Designing a minibinder for a thioredoxin family protein from Gracilibacillus

The target is a thioredoxin family protein from Gracilibacillus, with this sequence: MEDQRIDVYISDNNTECERLVDFLQEADISFTLKNTTENKQHLTDLQKNNIYLTPAIIIDDHYQVIGFQPDKIRRFLRK

The starting minibinder is: SSESILEALALFKKKLSKFKGDQGIDIYEHLRYLAEKGASADELRKIFRAAVRQQRELQDEDDEEEEEE

Here is the predicted structure of the unmutated complex.
């Protein structure tokens, strides 16, 4: 019953970002897309979380996965 | 100081040019943005080392998978 907040940070010149988005879409996971190329303020969000690469996922403003790492992402997803 | 930041960015750019693919460019642009927002040279150096470590961790995992081929 609990909704997870899943924020996905991407950049336009990164094929790993495409892989992550495809993975989440195939798993029917709802997420918020934050494009750092379109809005550099998203880089400030990443810096506050000590993340300096894209793609990256922040779940519930707490759990972080840097890069496309589906096994680690699954550990933090509820259902 | 502005000169200390410019010296750090120049060094980062040189070191990041050794990266394969586009990730070095993305890291450098991230560092430039943070410098514009007021990060000190010491802060930028810490961020650079963290970014390089994060990239190395991902590349080590990819190398292991490539060896299976």
């Amino acid at each position: 019953m609990e909704d997870q907040r899943i924020d996905v940070y991407i950049s336009d010149n990164n094929t790993e970002c495409e892989r992550l988005v495809d993975f989440l879409q195939e798993a029917d996971i709802s997420f918020t897309l934050k494009n750092t190329t379109e809005n550099k303020q998203h880089l400030t969000d990443l810096q506050k979380n000590n993340i300096y690469l894209t793609p990256a996922i922040i779940i519930d403003d707490h759990y972080q996965v840097i890069g496309f790492q589906p096994d680690k992402i699954r550990r933090f997803l509820r259902k | 100081s502005s000169e200390s930041i410019l010296e750090a960015l120049a060094l980062f750019k040189k070191k990041l040019s050794k990266f394969k693919g586009d990730q070095g460019i993305d890291i450098y642009e991230h560092l430039r943005y943070l410098a514009e927002k007021g990060a000190s040279a010491d802060e930028l150096r810490k961020i650079f080392r963290a970014a390089v470590r994060q990239q190395r961790e991902l590349q080590d995992e990819d190398d292991e998978e490539e060896e299976e081929e």

All structures and binding effects here are computed predictions, and none is an experimental measurement.

Our first trial makes four edits to the binder: Asp22→Asn, Ile47→Tyr, Ala50→Leu and Gln54→Met. Asp22 grazes the target's Asn13, while Ile47 and Ala50 rest against its Tyr52. Gln54 hydrogen-bonds to the target's backbone at Asn50 and Tyr52 and touches Leu53 and Ile66. Swapping in these four is predicted to leave a weaker binder, so the starting design remains the current lead. The variant has no reliable placement on the target. Crowding around Tyr52 and the loss of glutamine's hydrogen bonds are both plausible causes.

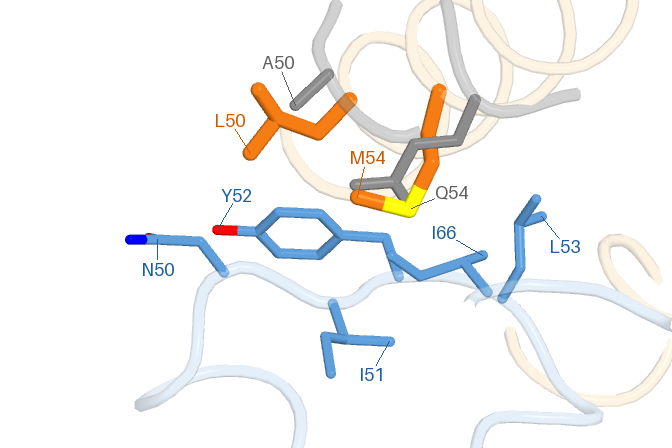
Binder edits Gln54→Met and Ala50→Leu near the target's Asn50, Tyr52 and Leu53, with old side chains gray, new ones orange and target residues blue. These views use one predicted model apiece and draw its polar contacts as dashes; the text goes by what most predictions agree on, which may be fewer bonds.

Next come Asp26→Lys, Ala51→Gly, Gln55→Leu and Glu61→Asp. On the target, Asp26 hydrogen-bonds to Ser11, Ala51 touches Tyr52, Gln55 touches Leu53, and Glu61 forms a salt bridge with Lys72. If these edits are made, predicted binding is poorer. The first three positions keep only faint contacts, and Asp61 has no steady partner. Binder Leu58 picks up target Leu53, but binder Tyr33 loses its hydrogen bond to target Thr44. Several small losses probably add up.

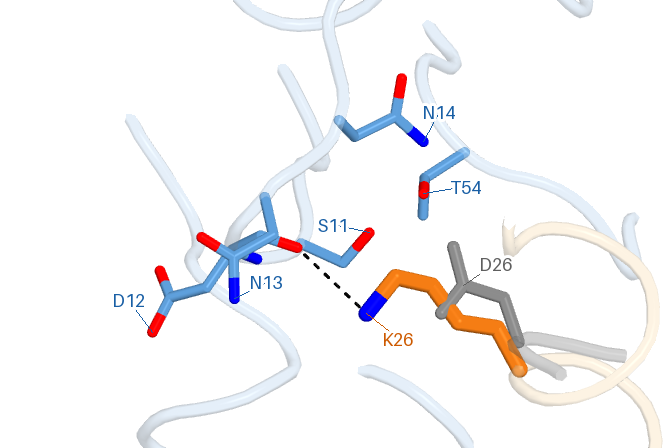
Binder Asp26→Lys beside the target's Ser11, Asp12 and Thr54.

Now take Ile27→Asp, Tyr33→Pro, Ile47→Gln and Gln55→Tyr. Ile27 and Gln55 lie against the target's Leu53, and Ile47 against its Tyr52. Tyr33 covers the target's Lys40 and Leu43, with hydrogen bonds to Thr44 and the Lys40 backbone. Once these edits are in the sequence, computed affinity is much lower, and no dependable complex emerges. Proline tends to break a helix, and aspartate is a poor neighbor for leucine, though we cannot apportion the blame.

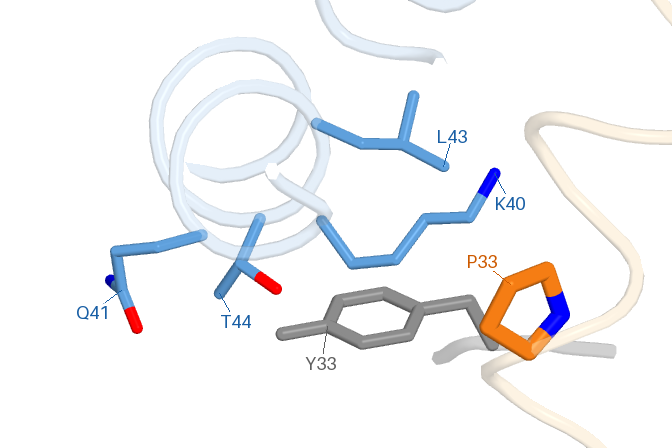
Binder Tyr33→Pro beside the target's Lys40, Leu43 and Thr44.

The following trial combines Asp22→Glu, Leu34→Phe, Ala51→Glu and Glu61→Met. The original residues meet the target's Asn13 (lightly), Gln47, Tyr52 and Lys72, respectively. In this variant, predicted recognition of the target is far poorer than in the current lead, and how it would dock is uncertain. One possibility is that a long, charged glutamate cannot fit where a small alanine meets the Tyr52 ring.

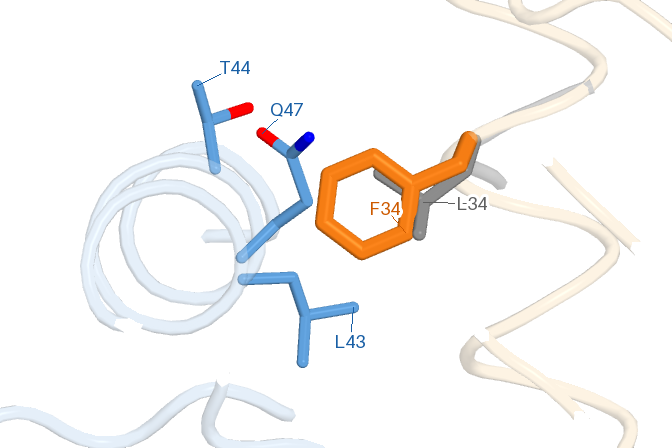
Binder Leu34→Phe, overlaid on the earlier pose, near the target's Leu43, Thr44 and Gln47.

Consider Tyr33→Phe, Leu34→Met, Ile47→Gly and Gln54→Tyr. Tyr33 hydrogen-bonds to the target's Lys40 backbone and Thr44, Leu34 leans on its Gln47, Ile47 meets its Tyr52, and Gln54 bonds to its backbone at Asn50 and Tyr52. The expected effect on affinity is strongly detrimental, again without a trustworthy binding arrangement. The set removes a hydroxyl, an amide and a hydrophobic side chain from the interface, and any of these could matter.

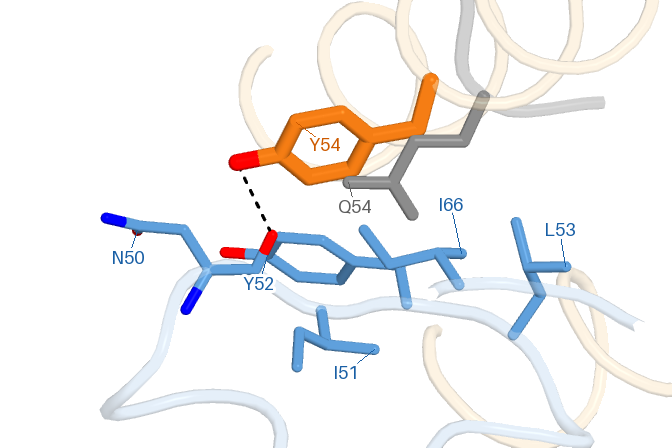
Binder Gln54→Tyr among the target's Asn50, Tyr52, Leu53 and Ile66.

Here is a single edit, Ile47→Val, where the binder's third helix meets the target's Tyr52. Swapping in valine is predicted to make a stronger binder, and this becomes the current lead. Val47 keeps the Tyr52 contact, and new contacts appear on the second helix: binder Asp22 reaches target Asn14, binder Ile25 reaches target Asn13, and binder Asp26 hydrogen-bonds to target Thr54. Trimming one carbon may let the binder settle more snugly while the position stays hydrophobic.

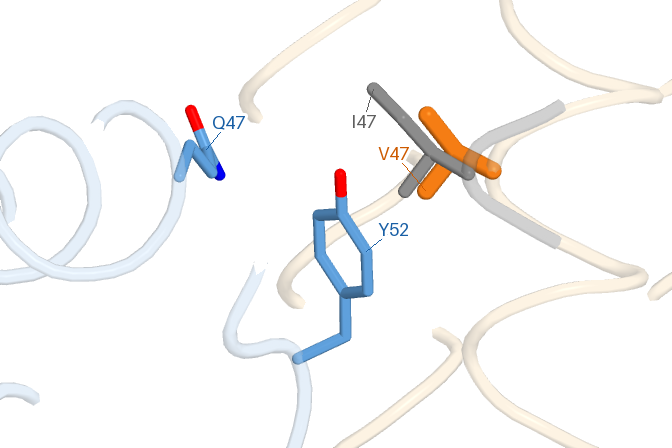
Binder Ile47→Val beside the target's Tyr52 and Gln47.

Asp60→Ala changes a residue of the binder's third helix that has no steady contact with the target. If this edit is made, binding is likely to be comparable. Alanine finds no partner either, which probably explains the indifference. The current lead keeps Asp60.

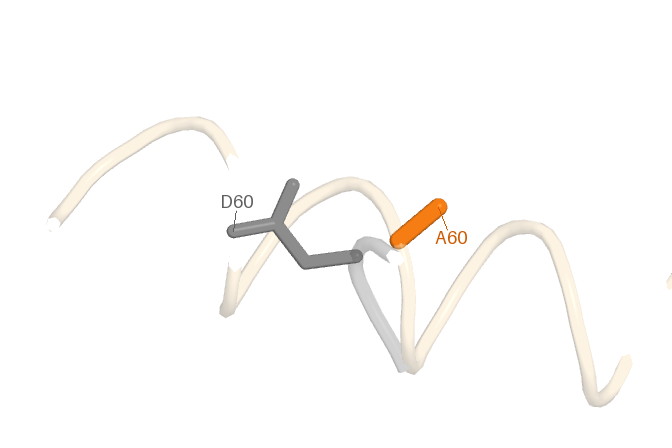
Binder Asp60→Ala, with no target residue close enough to be drawn.

We turn to Asp22→Glu, Gln23→Arg, Tyr33→His and Ala50→Val. In the current lead, Asp22 touches the target's Asn13 and Asn14 and bonds to its Thr15 backbone, while Gln23 has no regular partner. Tyr33 spans the target's Lys40, Leu43, Thr44 and Gln47, hydrogen-bonding to Thr44, and Ala50 meets its Tyr52. Once these edits are in, predicted affinity is higher, and all four are carried forward.

Arg23 forms a salt bridge with the target's Glu16 and lies against its Leu53. His33 keeps the target's Leu43 and Thr44 and hydrogen-bonds to Gln47, while binder Lys37 now bonds to Thr44. Glu22 keeps both target asparagines but loses the backbone bond, and Val50 stays on target Tyr52. Arginine is an appealing explanation, since it offers both a charge and a long nonpolar stem, but the credit belongs to the set.

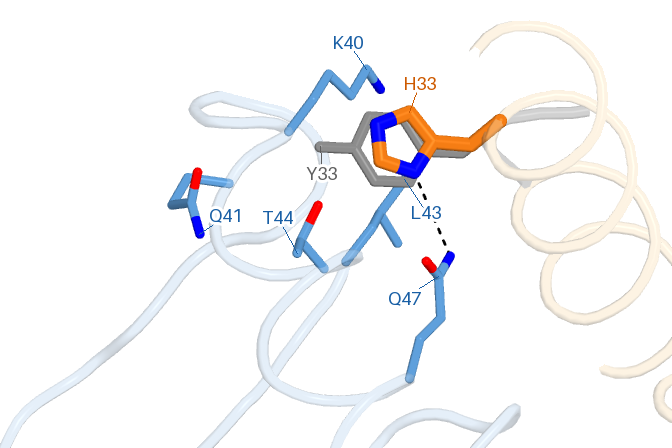
Binder Tyr33→His near the target's Lys40, Leu43, Thr44 and Gln47.

Leu58→Ala shortens a binder side chain that lies across the target's Ile66, Gly67 and Gln69. In this variant, modelled recognition is poorer than in the current lead. Alanine only brushes target Gly67, and binder Arg23 and Asp26 both lose target Leu53. Leucine seems to fill this patch and help steady the rest of the interface.

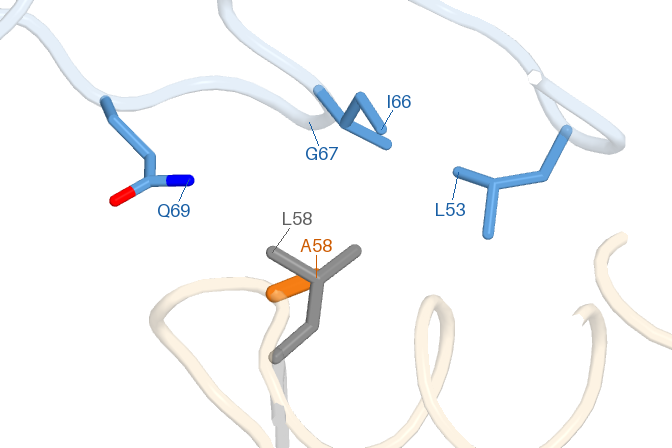
Binder Leu58→Ala opposite the target's Ile66, Gly67 and Gln69.

Then we have Gln54→Ser. The binder's glutamine hydrogen-bonds to the target's backbone at Asn50 and Tyr52 and touches its Ile66. The predicted effect on affinity is severely detrimental. Serine makes only glancing contact with target Leu53 and Ile66, and both hydrogen bonds vanish. It is polar too, but apparently too short to reach that loop. Because this edit stands alone, it directly supports Gln54 as an anchor.

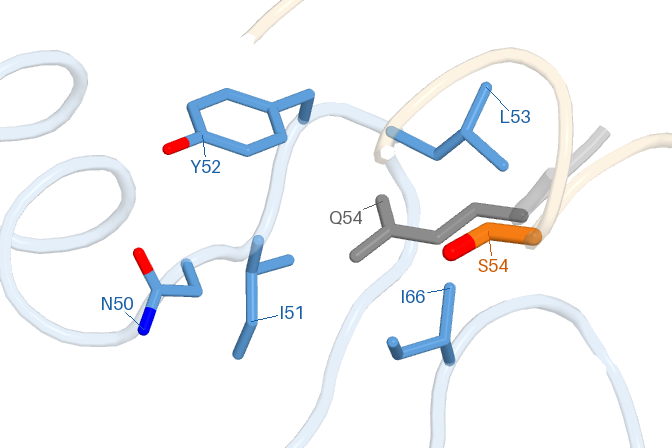
Binder Gln54→Ser near the target's Asn50, Tyr52, Leu53 and Ile66.

With Leu58→Gln, a polar side chain replaces the leucine on the target's Ile66, Gly67 and Gln69. Swapping it in is expected to leave a weaker binder. Glutamine holds Ile66 and Gly67 but misses Gln69. Binder Arg23 and Asp26 again lose target Leu53, and binder Glu61 loses its salt bridge. Reach alone seems insufficient here, and leucine's nonpolar, branched end probably matters.

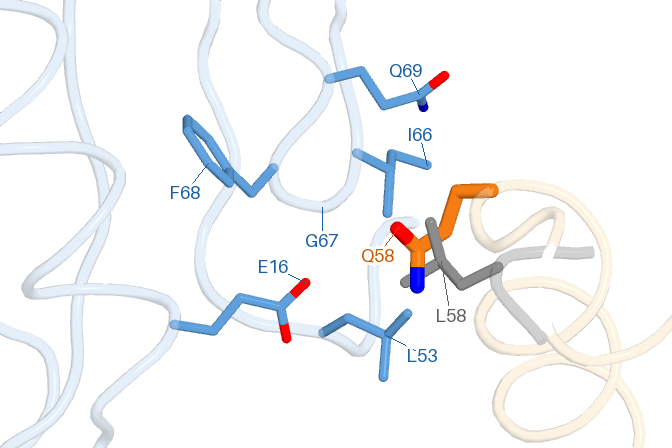
Binder Leu58→Gln near the target's Ile66, Gly67 and Gln69.

The next trial groups Asp26→Phe, Leu34→Tyr, Val47→Trp and Gln54→Val. Asp26 by now hydrogen-bonds to the target's Ser11 and to both side chain and backbone of its Thr54, and touches Leu53. Leu34 meets target Gln47, Val47 meets target Tyr52, and Gln54 holds the target's loop backbone. If these edits are made, binding is likely to be far poorer. No convincing complex is found, perhaps because two hydrogen-bonding side chains disappear while three bulky rings arrive.

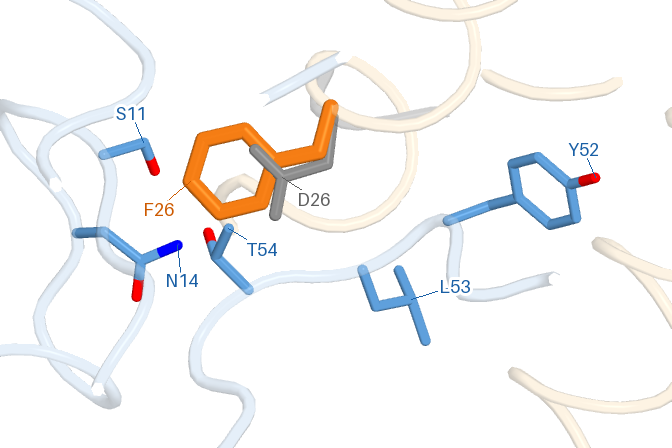
Binder Asp26→Phe, overlaid on the earlier pose, near the target's Ser11, Leu53 and Thr54.

Now look at Glu22→Gln, Asp26→Asn, Ala51→Pro and Gln55→Asn. On the target, Glu22 touches Asn13 and Asn14, Asp26 bonds to Ser11 and Thr54, Ala51 meets Tyr52, and Gln55 skims Leu53. With these in the sequence, predicted affinity is much lower, and the binder's position is left unresolved. Proline in the third helix is a natural suspect, so we cannot conclude that the two lost negative charges are needed.

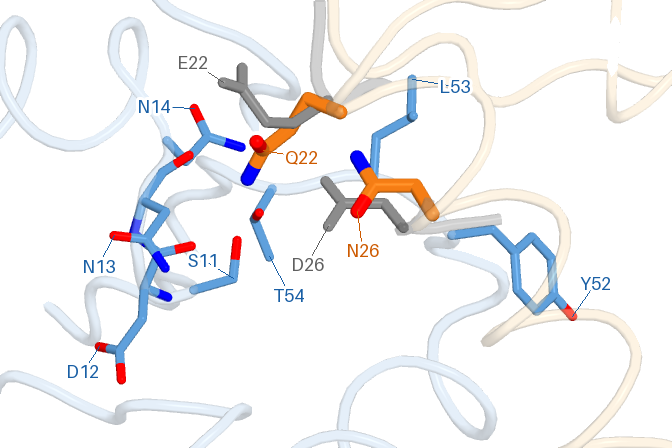
Binder Asp26→Asn and Glu22→Gln, overlaid on the earlier pose, near the target's Ser11, Asn13, Asn14 and Thr54.

Another set is Glu22→Arg, Arg23→Lys, Glu29→Asp and Val47→Leu. Glu22 sits against the target's Asn13 and Asn14, Arg23 engages its Glu16 and Leu53, Glu29 grazes its Leu43, and Val47 meets its Tyr52. In this variant, computed recognition is far poorer than in the current lead. Arg22 and Leu47 keep their positions' contacts, but Lys23 hardly reaches target Glu16 and Asp29 has no steady partner. Binder His33 also loses its hydrogen bond to target Gln47. Positive charge alone may not replace arginine's reach and broad tip, although the other edits could contribute.

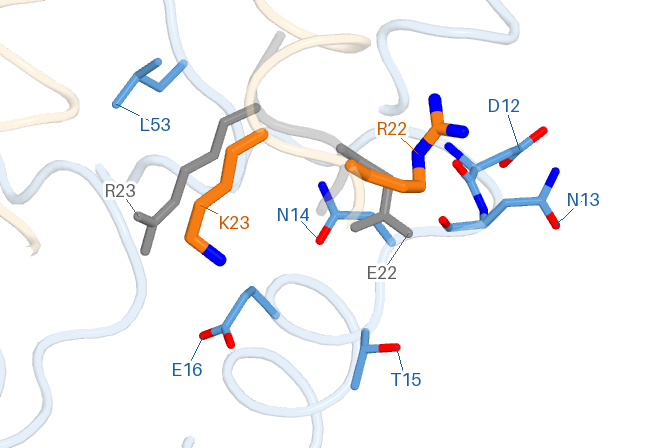
Binder Glu22→Arg and Arg23→Lys near the target's Asn13, Asn14, Glu16 and Leu53.

His30→Leu alters the middle of the binder's second helix, where histidine touches the target's Leu43, Leu46, Gln47 and Tyr52 and hydrogen-bonds to Gln47. The expected effect on affinity is detrimental. Leucine keeps much of the contact but cannot make that bond, and the binder shifts. Its Ile25 moves onto target Leu43 and Tyr52, while its Asp26 loses target Ser11. Histidine's flat, polar ring probably helps set the binder's orientation.

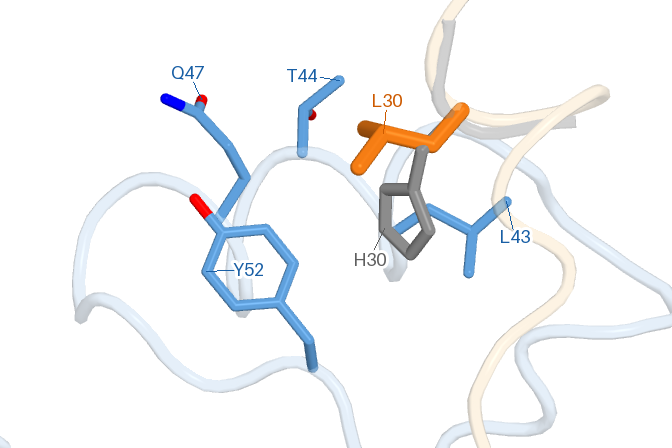
Binder His30→Leu, with the old binder overlaid on the new pose, near the target's Leu43, Thr44, Gln47 and Tyr52.

Leu58→Tyr puts an aromatic ring where the binder's leucine covers the target's Ile66, Gly67 and Gln69. Swapping it in is predicted to leave a much weaker binder. Tyrosine keeps only Ile66, and binder Arg23 and Asp26 once more lose target Leu53. Smaller, more polar and larger replacements have each fallen short, suggesting that this patch suits a medium-sized aliphatic side chain.

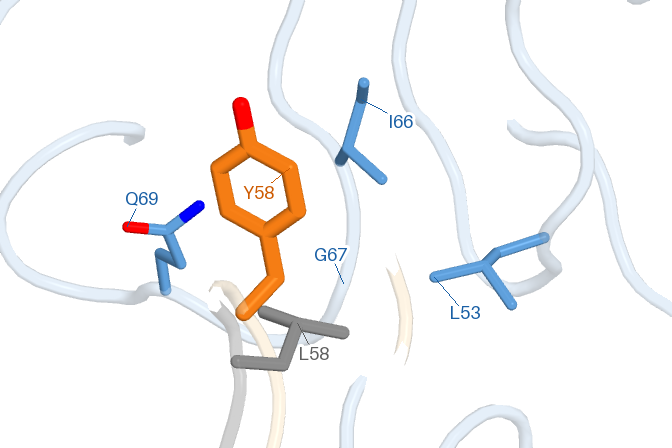
Binder Leu58→Tyr beside the target's Ile66, Gly67 and Gln69.

Glu61→Ala removes the binder's salt bridge with the target's Lys72. If this edit is made, predicted binding is better, and the variant becomes the current lead. Ala61 has no steady target contact, so the contacts do not explain the gain. An exposed salt bridge can be worth little, and alanine favors helices, but that is conjecture.

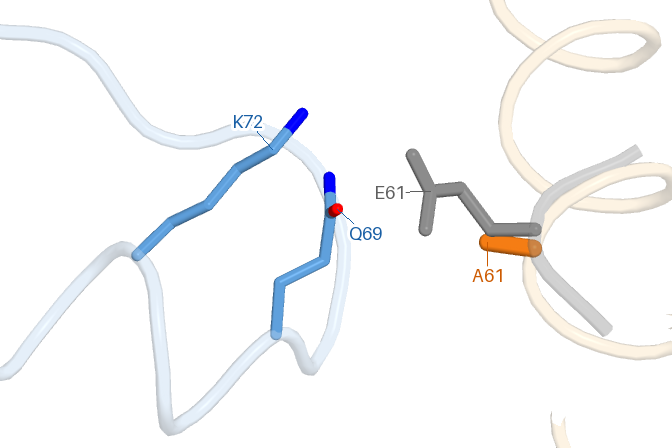
Binder Glu61→Ala near the target's Gln69 and Lys72.

We now combine Ile27→Leu, Ala51→Arg, Gln54→Glu and Leu58→Met. On the target, Ile27 touches Leu53, Ala51 touches Tyr52, Gln54 bonds to the Asn50 and Tyr52 backbone, and Leu58 covers Ile66, Gly67 and Gln69. Once these edits are in, modelled affinity is much lower, with no credible docked structure. Glutamate lacks glutamine's hydrogen-bond donor, and arginine may crowd Tyr52, though neither is tested alone.

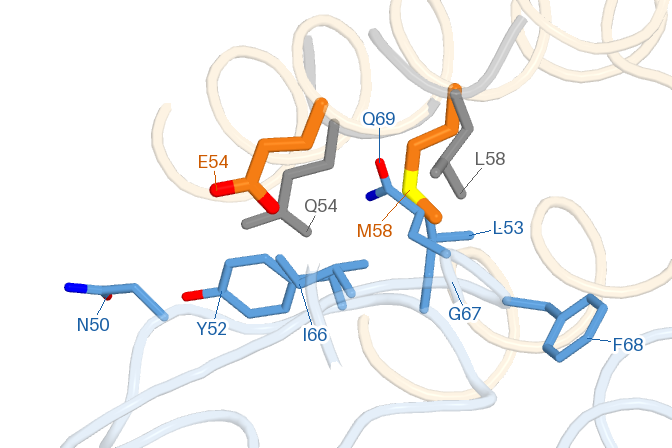
Binder Leu58→Met and Gln54→Glu, overlaid on the earlier pose, near the target's Asn50, Tyr52, Ile66 and Gln69.

The best design overall carries Asp22→Glu, Gln23→Arg, Tyr33→His, Ile47→Val, Ala50→Val and Glu61→Ala. It is predicted to bind far better than the start, with a confidently modelled interface. Its sequence is: SSESILEALALFKKKLSKFKGERGIDIYEHLRHLAEKGASADELRKVFRVAVRQQRELQDADDEEEEEE

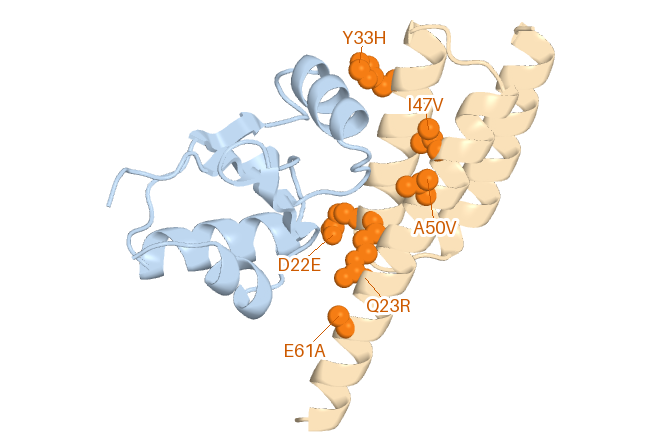
The whole final complex, with the target pale blue, the binder pale orange and the side chains that differ from the start as orange spheres.

So what does this target want? The predictions favor a binder whose two helices surround the target's Tyr52 and Leu53. Single edits give the clearest guidance: glutamine at binder position 54 to reach the loop backbone, leucine at 58 for the target's Ile66 patch, histidine at 30 to bond with target Gln47, and valine over isoleucine at 47 against target Tyr52. Alanine is preferred to glutamate at 61, despite the lost salt bridge.

With support only from grouped edits, the predictions also favor Arg23 facing target Glu16, Asp26 bonding to target Ser11 and Thr54, His33 by target Gln47, and nonpolar Ile27, Val50 and Ala51 against target Leu53 and Tyr52. They argue against shortening Gln54, making position 30 purely hydrophobic, or putting a tiny, polar or aromatic residue at 58. More tentatively, they discourage prolines in these helices and bulky or charged side chains pressed against the target's Tyr52.